User: The target is the TfoX C-terminal domain-containing protein from Alienimonas, and the binder is a 93-residue minibinder.
Target sequence: MSDLATLPHLDETAVRLLKKAGIDSAAALREAGAADAFNAVKAHGLQPSEDLLWAIEGALTGTEPHDLSADRRNDLLHQTGELLS
Starting binder sequence: SSEEIIRRLVQEAPELMRRIPASREFRRLFFFTMAQIMSRAGNLSPELRAEIERFLSELLRILEREGSRFSPELARAFRRVLEELLREIERAR

Predicted structure:
């Protein structure tokens, strides 16, 4: 369907959410970065879980989502406002 | 209602963002701001509301400063959306 599906760690649901948020290609996803892409999904009212954030970062860096360091996870949570109340 | 207007504007703005040659700084602030507005759905604390108003004002200032990089038509459309969002956020207190 789209080349997003060729990236590792992005399942069909993740690809659908990204496309609904206007991110239609791996190039577009790479240009946006994980935090901006996640925020675009949130901006569309799609209510993604944090698992999507980890999946995108894993896809872009070639890292298993569960292997992302605590420091990197905290950076991403800060960049997406997930730590705000 | 203001909430319905805000949601419509937030859904419209990403399409405009794709059409303009915005800096990384502008894109990052834009998506962060839109995400906070939409995820809070009109339930903004006074502190978060103030930050969002400041962020929208900053986006408008950057847009004005970098206007020569945009077509006049796109710049006007984007400015209108951001100004209306700011007004509706202020009104929804």
All structures and binding outcomes we discuss are computed predictions, not laboratory measurements. Take the starting design as the parent. The first mutation is M to A at position 34, in the binder's helix 2. Is the mutant's binding stronger or weaker?

Expert: Stronger, by prediction, so M34A is carried into the parent. The position itself explains little: both M34 and A34 make only marginal contact with the target's A43. The gains appear elsewhere, where binder S71 hydrogen-bonds to target E31 and binder L74 packs against it. Perhaps the smaller side chain lets the binder settle slightly differently, but that is an inference.

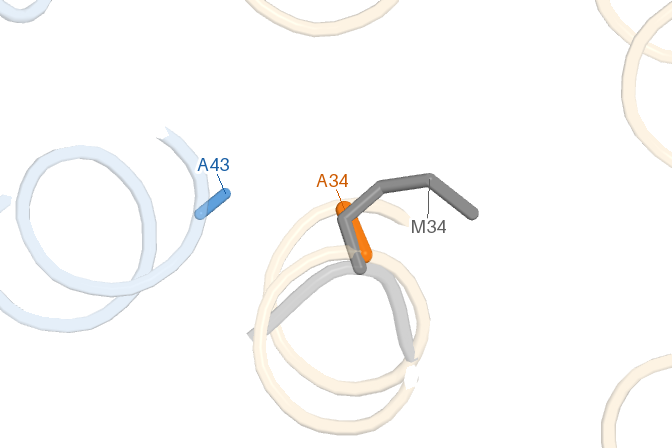
Close-up of M to A at position 34 near target A43, with the old side chain in gray, the new one in orange and target residues in blue. Throughout, dashed lines are the polar contacts of just the one model drawn; the text follows the consensus of the predictions, so the two can differ.

User: Now two mutations together, both in helix 2: F to R at position 32 and S to G at position 39. How do they alter the interaction between binder and target?

Expert: The interaction is predicted to be greatly diminished, and the parent stays as it was. In the parent, F32 packs on the target's T80, G81 and L84, while S39 has no steady contact. The model finds no reliable placement for the double mutant, so its new contacts can't be read. Putting a charge where an aromatic ring was buried is a likely problem, but this pair alone can't tell us which mutation is responsible.

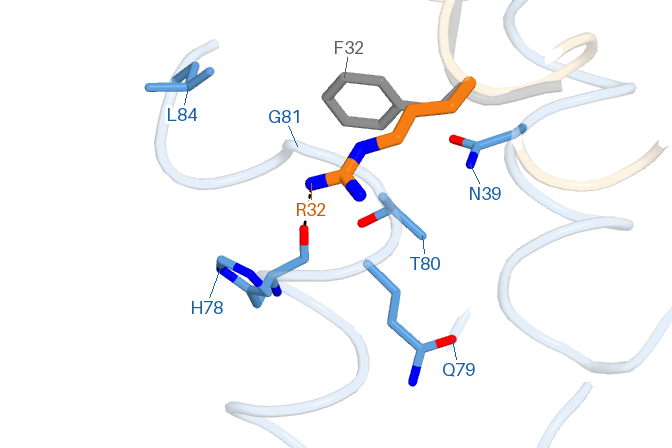
Close-up of F to R at position 32 from the double mutant, with target N39, H78, Q79, T80, G81 and L84.

User: Then take F to R at position 32 by itself. What's the binding verdict?

Expert: Unfavorable: much weaker predicted binding, so F32 stays. R32 still packs on target T80 but loses G81 and L84. The likely reason is that a charged, polar side chain is a poor substitute for a greasy aromatic one here. This mutation is therefore damaging without any help from S39G, whose own effect remains unknown.

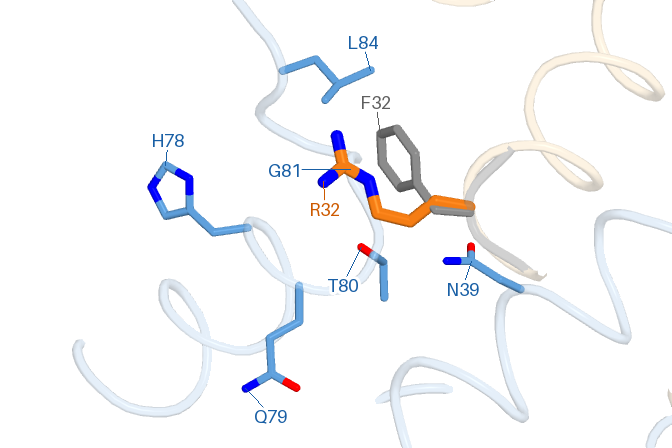
Close-up of F to R at position 32 as a single mutation, with target N39, H78, Q79, T80, G81 and L84.

User: Next is A to G at position 35, also in helix 2. Does it cost us anything in binding to the target?

Expert: Yes, a large loss is predicted, and A35 is kept. A35 packs on the target's N39 and K42, and the mutant has no dependable modelled pose to compare with it. Glycine removes a small nonpolar group and tends to loosen a helix, either of which might hurt. Still, so large a drop from so small a change is not fully explained by the contacts.

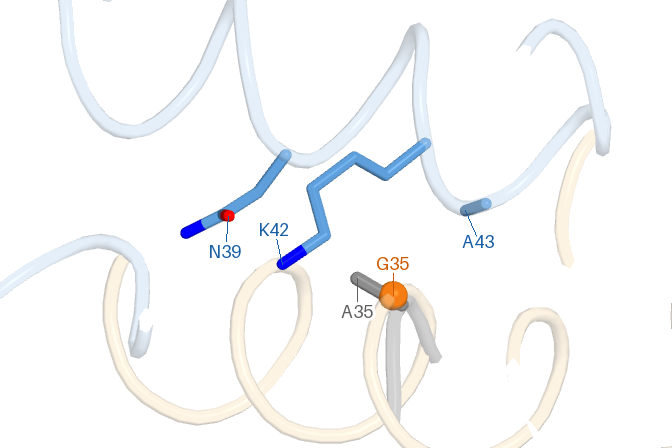
Close-up of A to G at position 35, with target N39, K42 and A43.

User: What about R to E at position 27, in helix 2? If it were adopted, would it be worth keeping for binding purposes?

Expert: No, binding is expected to decline sharply, so the parent keeps R27. Its side chain hydrogen-bonds to the backbone of target E31. The mutant gives no trustworthy pose, but the chemistry suggests a reason: E27 would place a negative charge close to the target's own acidic E31 and D36, where a positive one suits better.

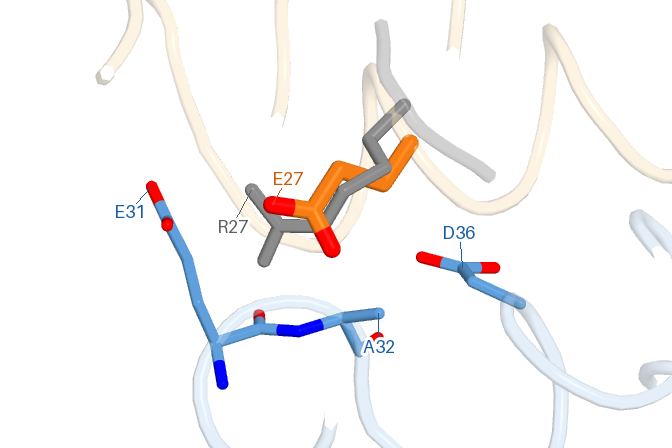
Close-up of R to E at position 27, laid onto the earlier design's pose, with target E31, A32 and D36.

User: One helical turn or less away is position 28. Pick the right word for the R to K mutant's binding: stronger or weaker?

Expert: Weaker, and by a wide predicted margin; R28 stays. In the parent, R28 packs on target D36 and Q79, forms a salt bridge with D36 and hydrogen-bonds to Q79. K28 keeps the salt bridge and the hydrogen bond but loses the packing. Elsewhere, binder L74 no longer packs on target E31, nor binder R80 on target G22. It seems that positive charge alone is not enough here, and that arginine's larger, flatter end matters too.

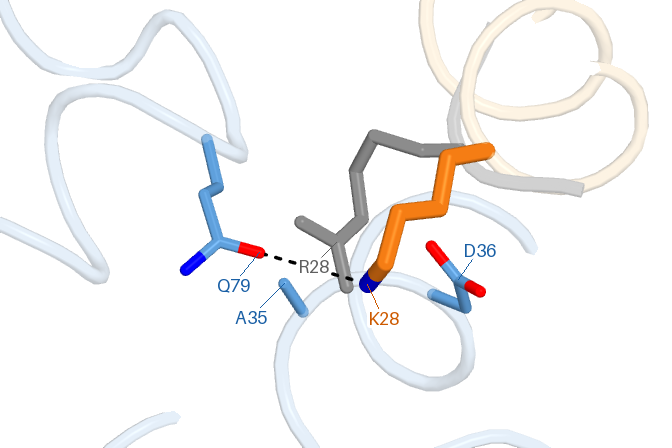
Close-up of R to K at position 28, with target A35, D36 and Q79.

User: Moving to helix 4, how does A to R at position 75 alter the interaction?

Expert: It is predicted to be enhanced, and A75R joins M34A in the parent. Neither A75 nor R75 has a steady target contact, so any benefit must be indirect. Binder R27 now packs on target A32 and hydrogen-bonds to its backbone, and the backbone of binder S71 hydrogen-bonds to target E31. Against that, binder R28 loses its hydrogen bond to target Q79. The contacts don't show how R75 brings this about.

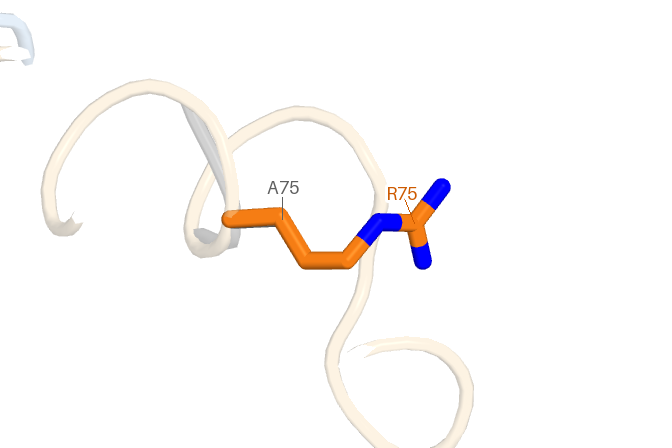
Close-up of A to R at position 75, where no target residue is close enough to be drawn.

User: Now a pair: A to Y at position 35 in helix 2, and R to H at position 80 in helix 4. What's the binding verdict?

Expert: Unfavorable: far weaker binding in the predictions, and neither mutation is kept. A35 packs on target N39 and K42. R80 packs on target G22, and its side chain hydrogen-bonds to the backbone of K20. The model can't place the double mutant with confidence. Tyrosine may simply be too bulky for the space alanine fills, but the two changes can't be separated.

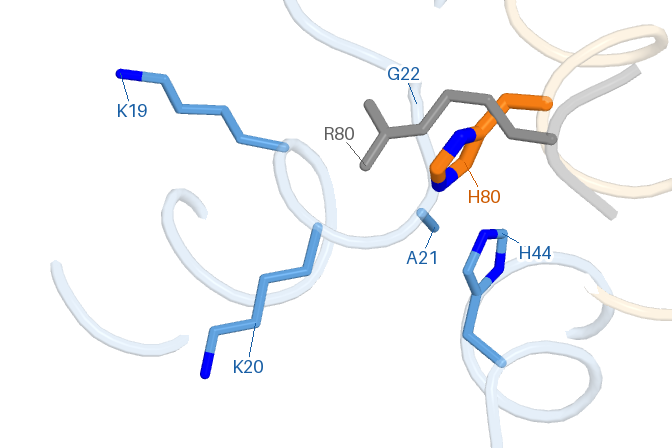
Close-up of R to H at position 80 from the double mutant, with target K19, K20, A21, G22 and H44.

User: Another pair: M to E at position 38 in helix 2, and F to Y at position 70 in the loop before helix 4. Does it cost us anything in binding?

Expert: Yes, much of the predicted binding is lost, and the parent is unchanged. M38 packs on the target's A43, H44 and G45, whereas F70 only grazes E31. No firm pose emerges for the mutant. Swapping nonpolar methionine for a charged glutamate at a packed contact is the more obvious suspect, though the pair doesn't prove it.

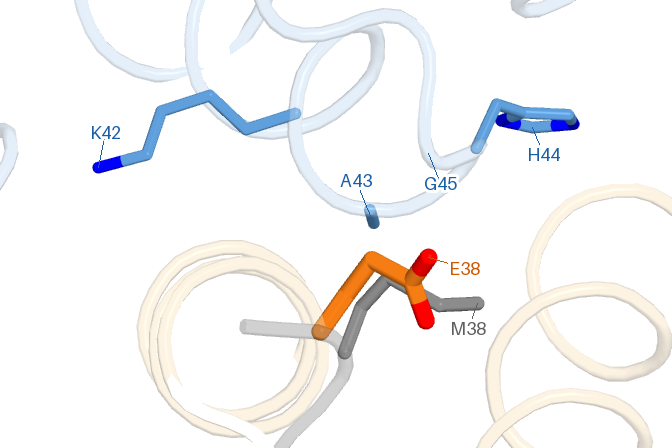
Close-up of M to E at position 38 from the double mutant, with target K42, A43, H44 and G45.

User: Positions 70 and 80 come up again, this time with F to L at 70 and R to L at 80. If this pair were adopted, would it be worth keeping?

Expert: Yes, binding is predicted to improve, and both mutations enter the parent. L70 loses the faint touch on target E31. L80 gives up R80's hydrogen bond to the backbone of K20 and its packing on G22, settling for light contact with target K20, A21, G22 and H44. Elsewhere, binder R27 trades its A32 contacts and a salt bridge with D36 for a salt bridge with E31, while binder F32 adds packing on Q79 and S71 on E31. A nonpolar residue may suit position 80, but the credit can't be divided between the two leucines.

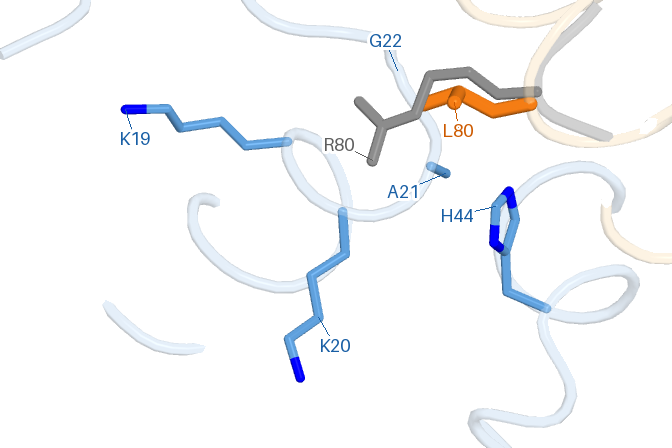
Close-up of R to L at position 80 from the double mutant, with target K19, K20, A21, G22 and H44.

User: From this new parent, take E to L at position 84, in helix 4. Is binding stronger or weaker?

Expert: Weaker, with a large predicted drop, so E84 stays. Both E84 and L84 in the binder pack on target H44, so contact alone isn't the difference. Leucine lacks the negative charge, which may suit a histidine that can carry some positive charge. The mutant also loses the salt bridge between binder R27 and target E31 and the packing of binder L74 on target A32, although binder S71 gains hydrogen bonds to E31.

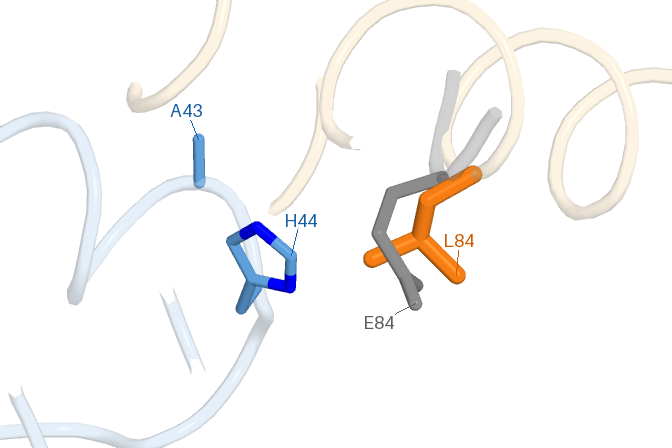
Close-up of E to L at binder position 84, with target A43 and H44.

User: How does S to A at position 57, in helix 3, alter the interaction?

Expert: It leaves the predicted interaction essentially unaltered, and the parent keeps S57. Neither serine nor alanine has a steady contact with the target here. A small change away from the interface would be expected to matter little.

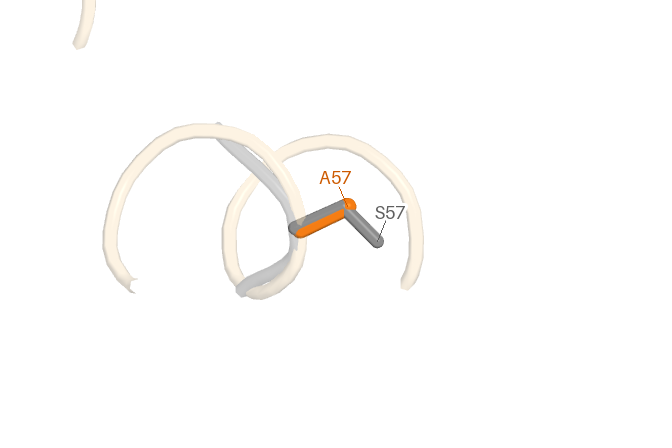
Close-up of S to A at position 57, where no target residue is close enough to be drawn.

User: Back to position 27 in helix 2, now R to Y. What's the binding verdict?

Expert: Unfavorable: much weaker binding is predicted, and R27 is retained. In the parent, R27 forms a salt bridge with target E31 and hydrogen-bonds to that residue's backbone. Y27 has no steady target contact. Tyrosine has size and an aromatic ring but no positive charge, which is probably what this acidic patch calls for.

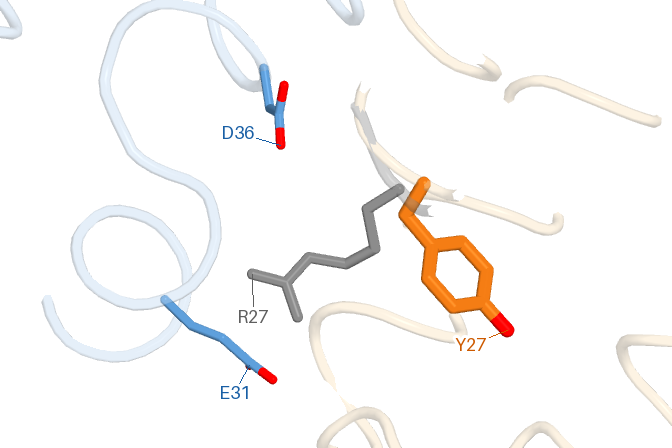
Close-up of R to Y at position 27, with target E31 and D36.

User: Next, two helix 4 mutations at once: R to N at position 76 and E to I at position 84. Do they cost us anything in binding?

Expert: Yes, a heavy loss is predicted, and neither is adopted. R76 packs on target G22 and forms a salt bridge with D24; the shorter, uncharged N76 holds neither contact. I84 only brushes target A43 and H44, where E84 packed on H44. Binder R27 also loses its hydrogen bond to the backbone of E31. Losing charge at both positions could plausibly hurt. E84L was damaging alone, but the share due to R76N stays open.

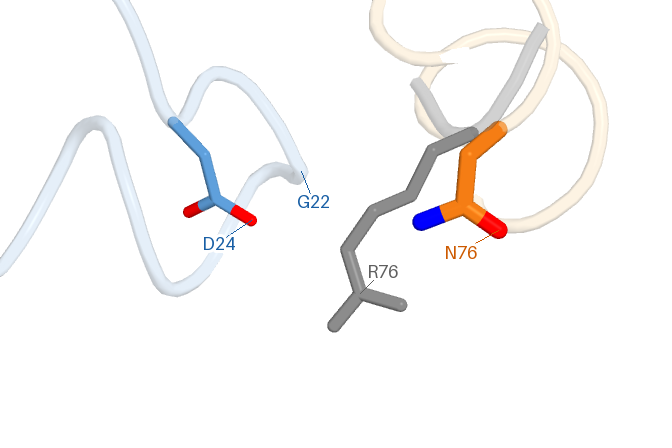
Close-up of R to N at position 76 from the double mutant, with target G22 and D24.

User: A to G at position 35 returns, now in the current parent. If adopted, would it be worth keeping?

Expert: Not especially; predicted binding barely changes, and the parent keeps A35. G35 touches target N39, K42 and A43 only lightly, where A35 packs on N39 and K42. The same mutation looked severely damaging in the original parent with M34A. Its effect therefore seems to depend on the rest of the design, and the contacts don't say why.

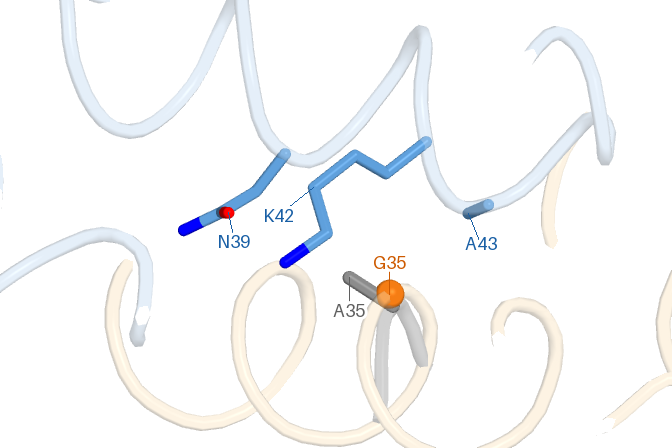
Close-up of A to G at position 35 in the later parent, with target N39, K42 and A43.

User: Now L to Q at position 80 in helix 4. Stronger or weaker?

Expert: Weaker, by a large predicted margin, so L80 remains. L80's touches on target K20, A21, G22 and H44 are light, but Q80 has no steady contact at all. Binder F31 also loses its packing on target D36, as does E73 on A28. Glutamine's polarity probably fits this spot less well than leucine's nonpolar side chain.

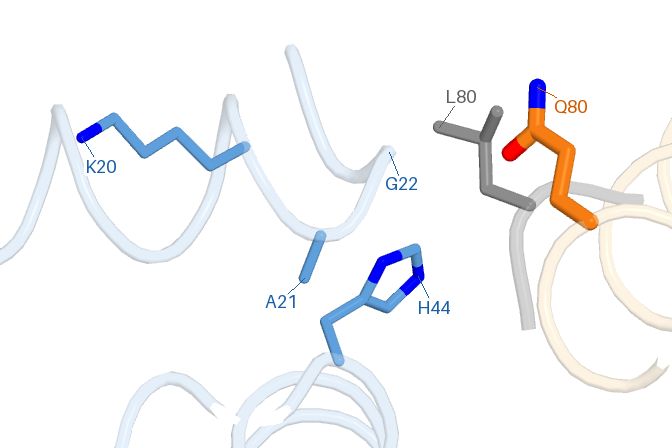
Close-up of L to Q at position 80, with target K20, A21, G22 and H44.

User: Take another helix 2 pair, F to A at position 32 and Q to L at position 36. How do they alter the interaction?

Expert: It is diminished in the predictions, plainly though less drastically than in many earlier cases; the parent stands. F32 packs on target Q79, T80 and G81, while A32 in the binder just reaches N39. Q36's slight contacts with target K42, T80, G81 and L84 vanish too. Alanine is probably too small to replace the aromatic ring, but Q36L may contribute to the loss.

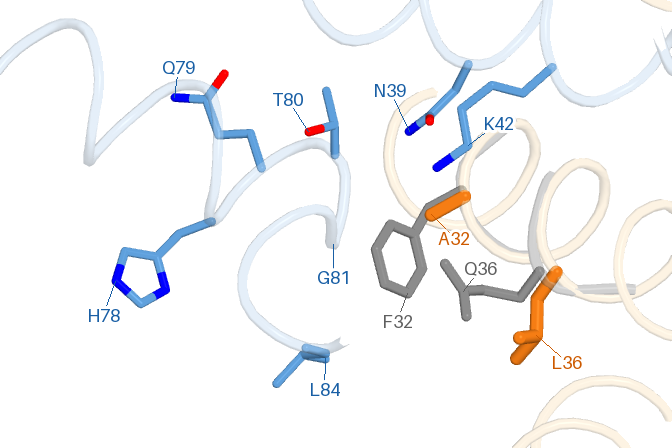
Close-up of F to A at position 32 and Q to L at position 36, with target N39, K42, H78, Q79, T80, G81 and L84.

User: And A to Q at position 35 in helix 2 together with A to L at position 77 in helix 4: what's the verdict?

Expert: Unfavorable: binding is predicted to be weaker, and both alanines stay. Q35 actually gains contacts, packing on target N39, K42 and A43 and hydrogen-bonding to K42 and the backbone of T80. L77 shifts from G22 to I23. Meanwhile, the salt bridge between binder R27 and target E31 disappears, as does the packing of binder F32 on Q79. The bulkier side chains may disturb a close fit, but which one matters more is unclear.

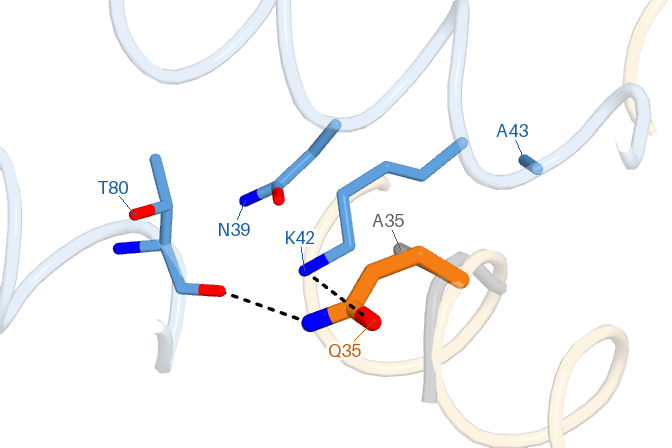
Close-up of A to Q at position 35 from the double mutant, with target N39, K42, A43 and T80.

User: Which design is the overall best, and what does it teach about this target?

Expert: The best is the parent carrying M34A, F70L, A75R and R80L, predicted to bind far better than the starting design.
Best binder sequence: SSEEIIRRLVQEAPELMRRIPASREFRRLFFFTAAQIMSRAGNLSPELRAEIERFLSELLRILEREGSRLSPELRRAFRLVLEELLREIERAR

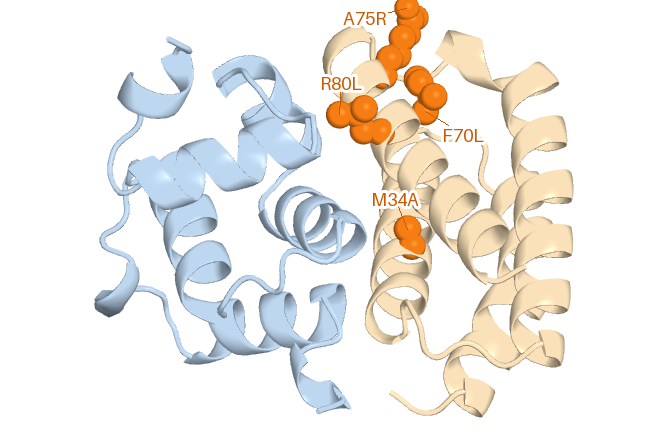
The whole complex, with the target in pale blue, the binder in pale orange and the side chains that differ from the start as orange spheres.

User: So what does this target want from a binder?

Expert: The predictions favor helix 2 and helix 4 of the binder carrying the interface together. In helix 2, keep arginine at 27 and 28 to meet the target's acidic E31 and D36; glutamate or tyrosine at 27, and even lysine at 28, are predicted to cost a great deal. Keep a large aromatic at 32 against Q79, T80 and G81: arginine fails there alone, and alanine does poorly alongside Q36L. Keep 35 small. Glycine's effect varies with the background, and larger residues did worse, though only in pairs. A nonpolar residue at 38 looks sensible beside A43, but glutamate there was tried only with F70Y.

In helix 4, favor a negative charge at 84 near H44, and leucine over glutamine at 80. Arginine at 76 pairs with D24 and seems worth keeping, though its replacement was never isolated. A75R helps in the predictions without touching the target, so contacts alone don't tell the whole story. Above all, avoid breaking the charge pairing around E31 and D36 or putting a charge in the aromatic's place at 32.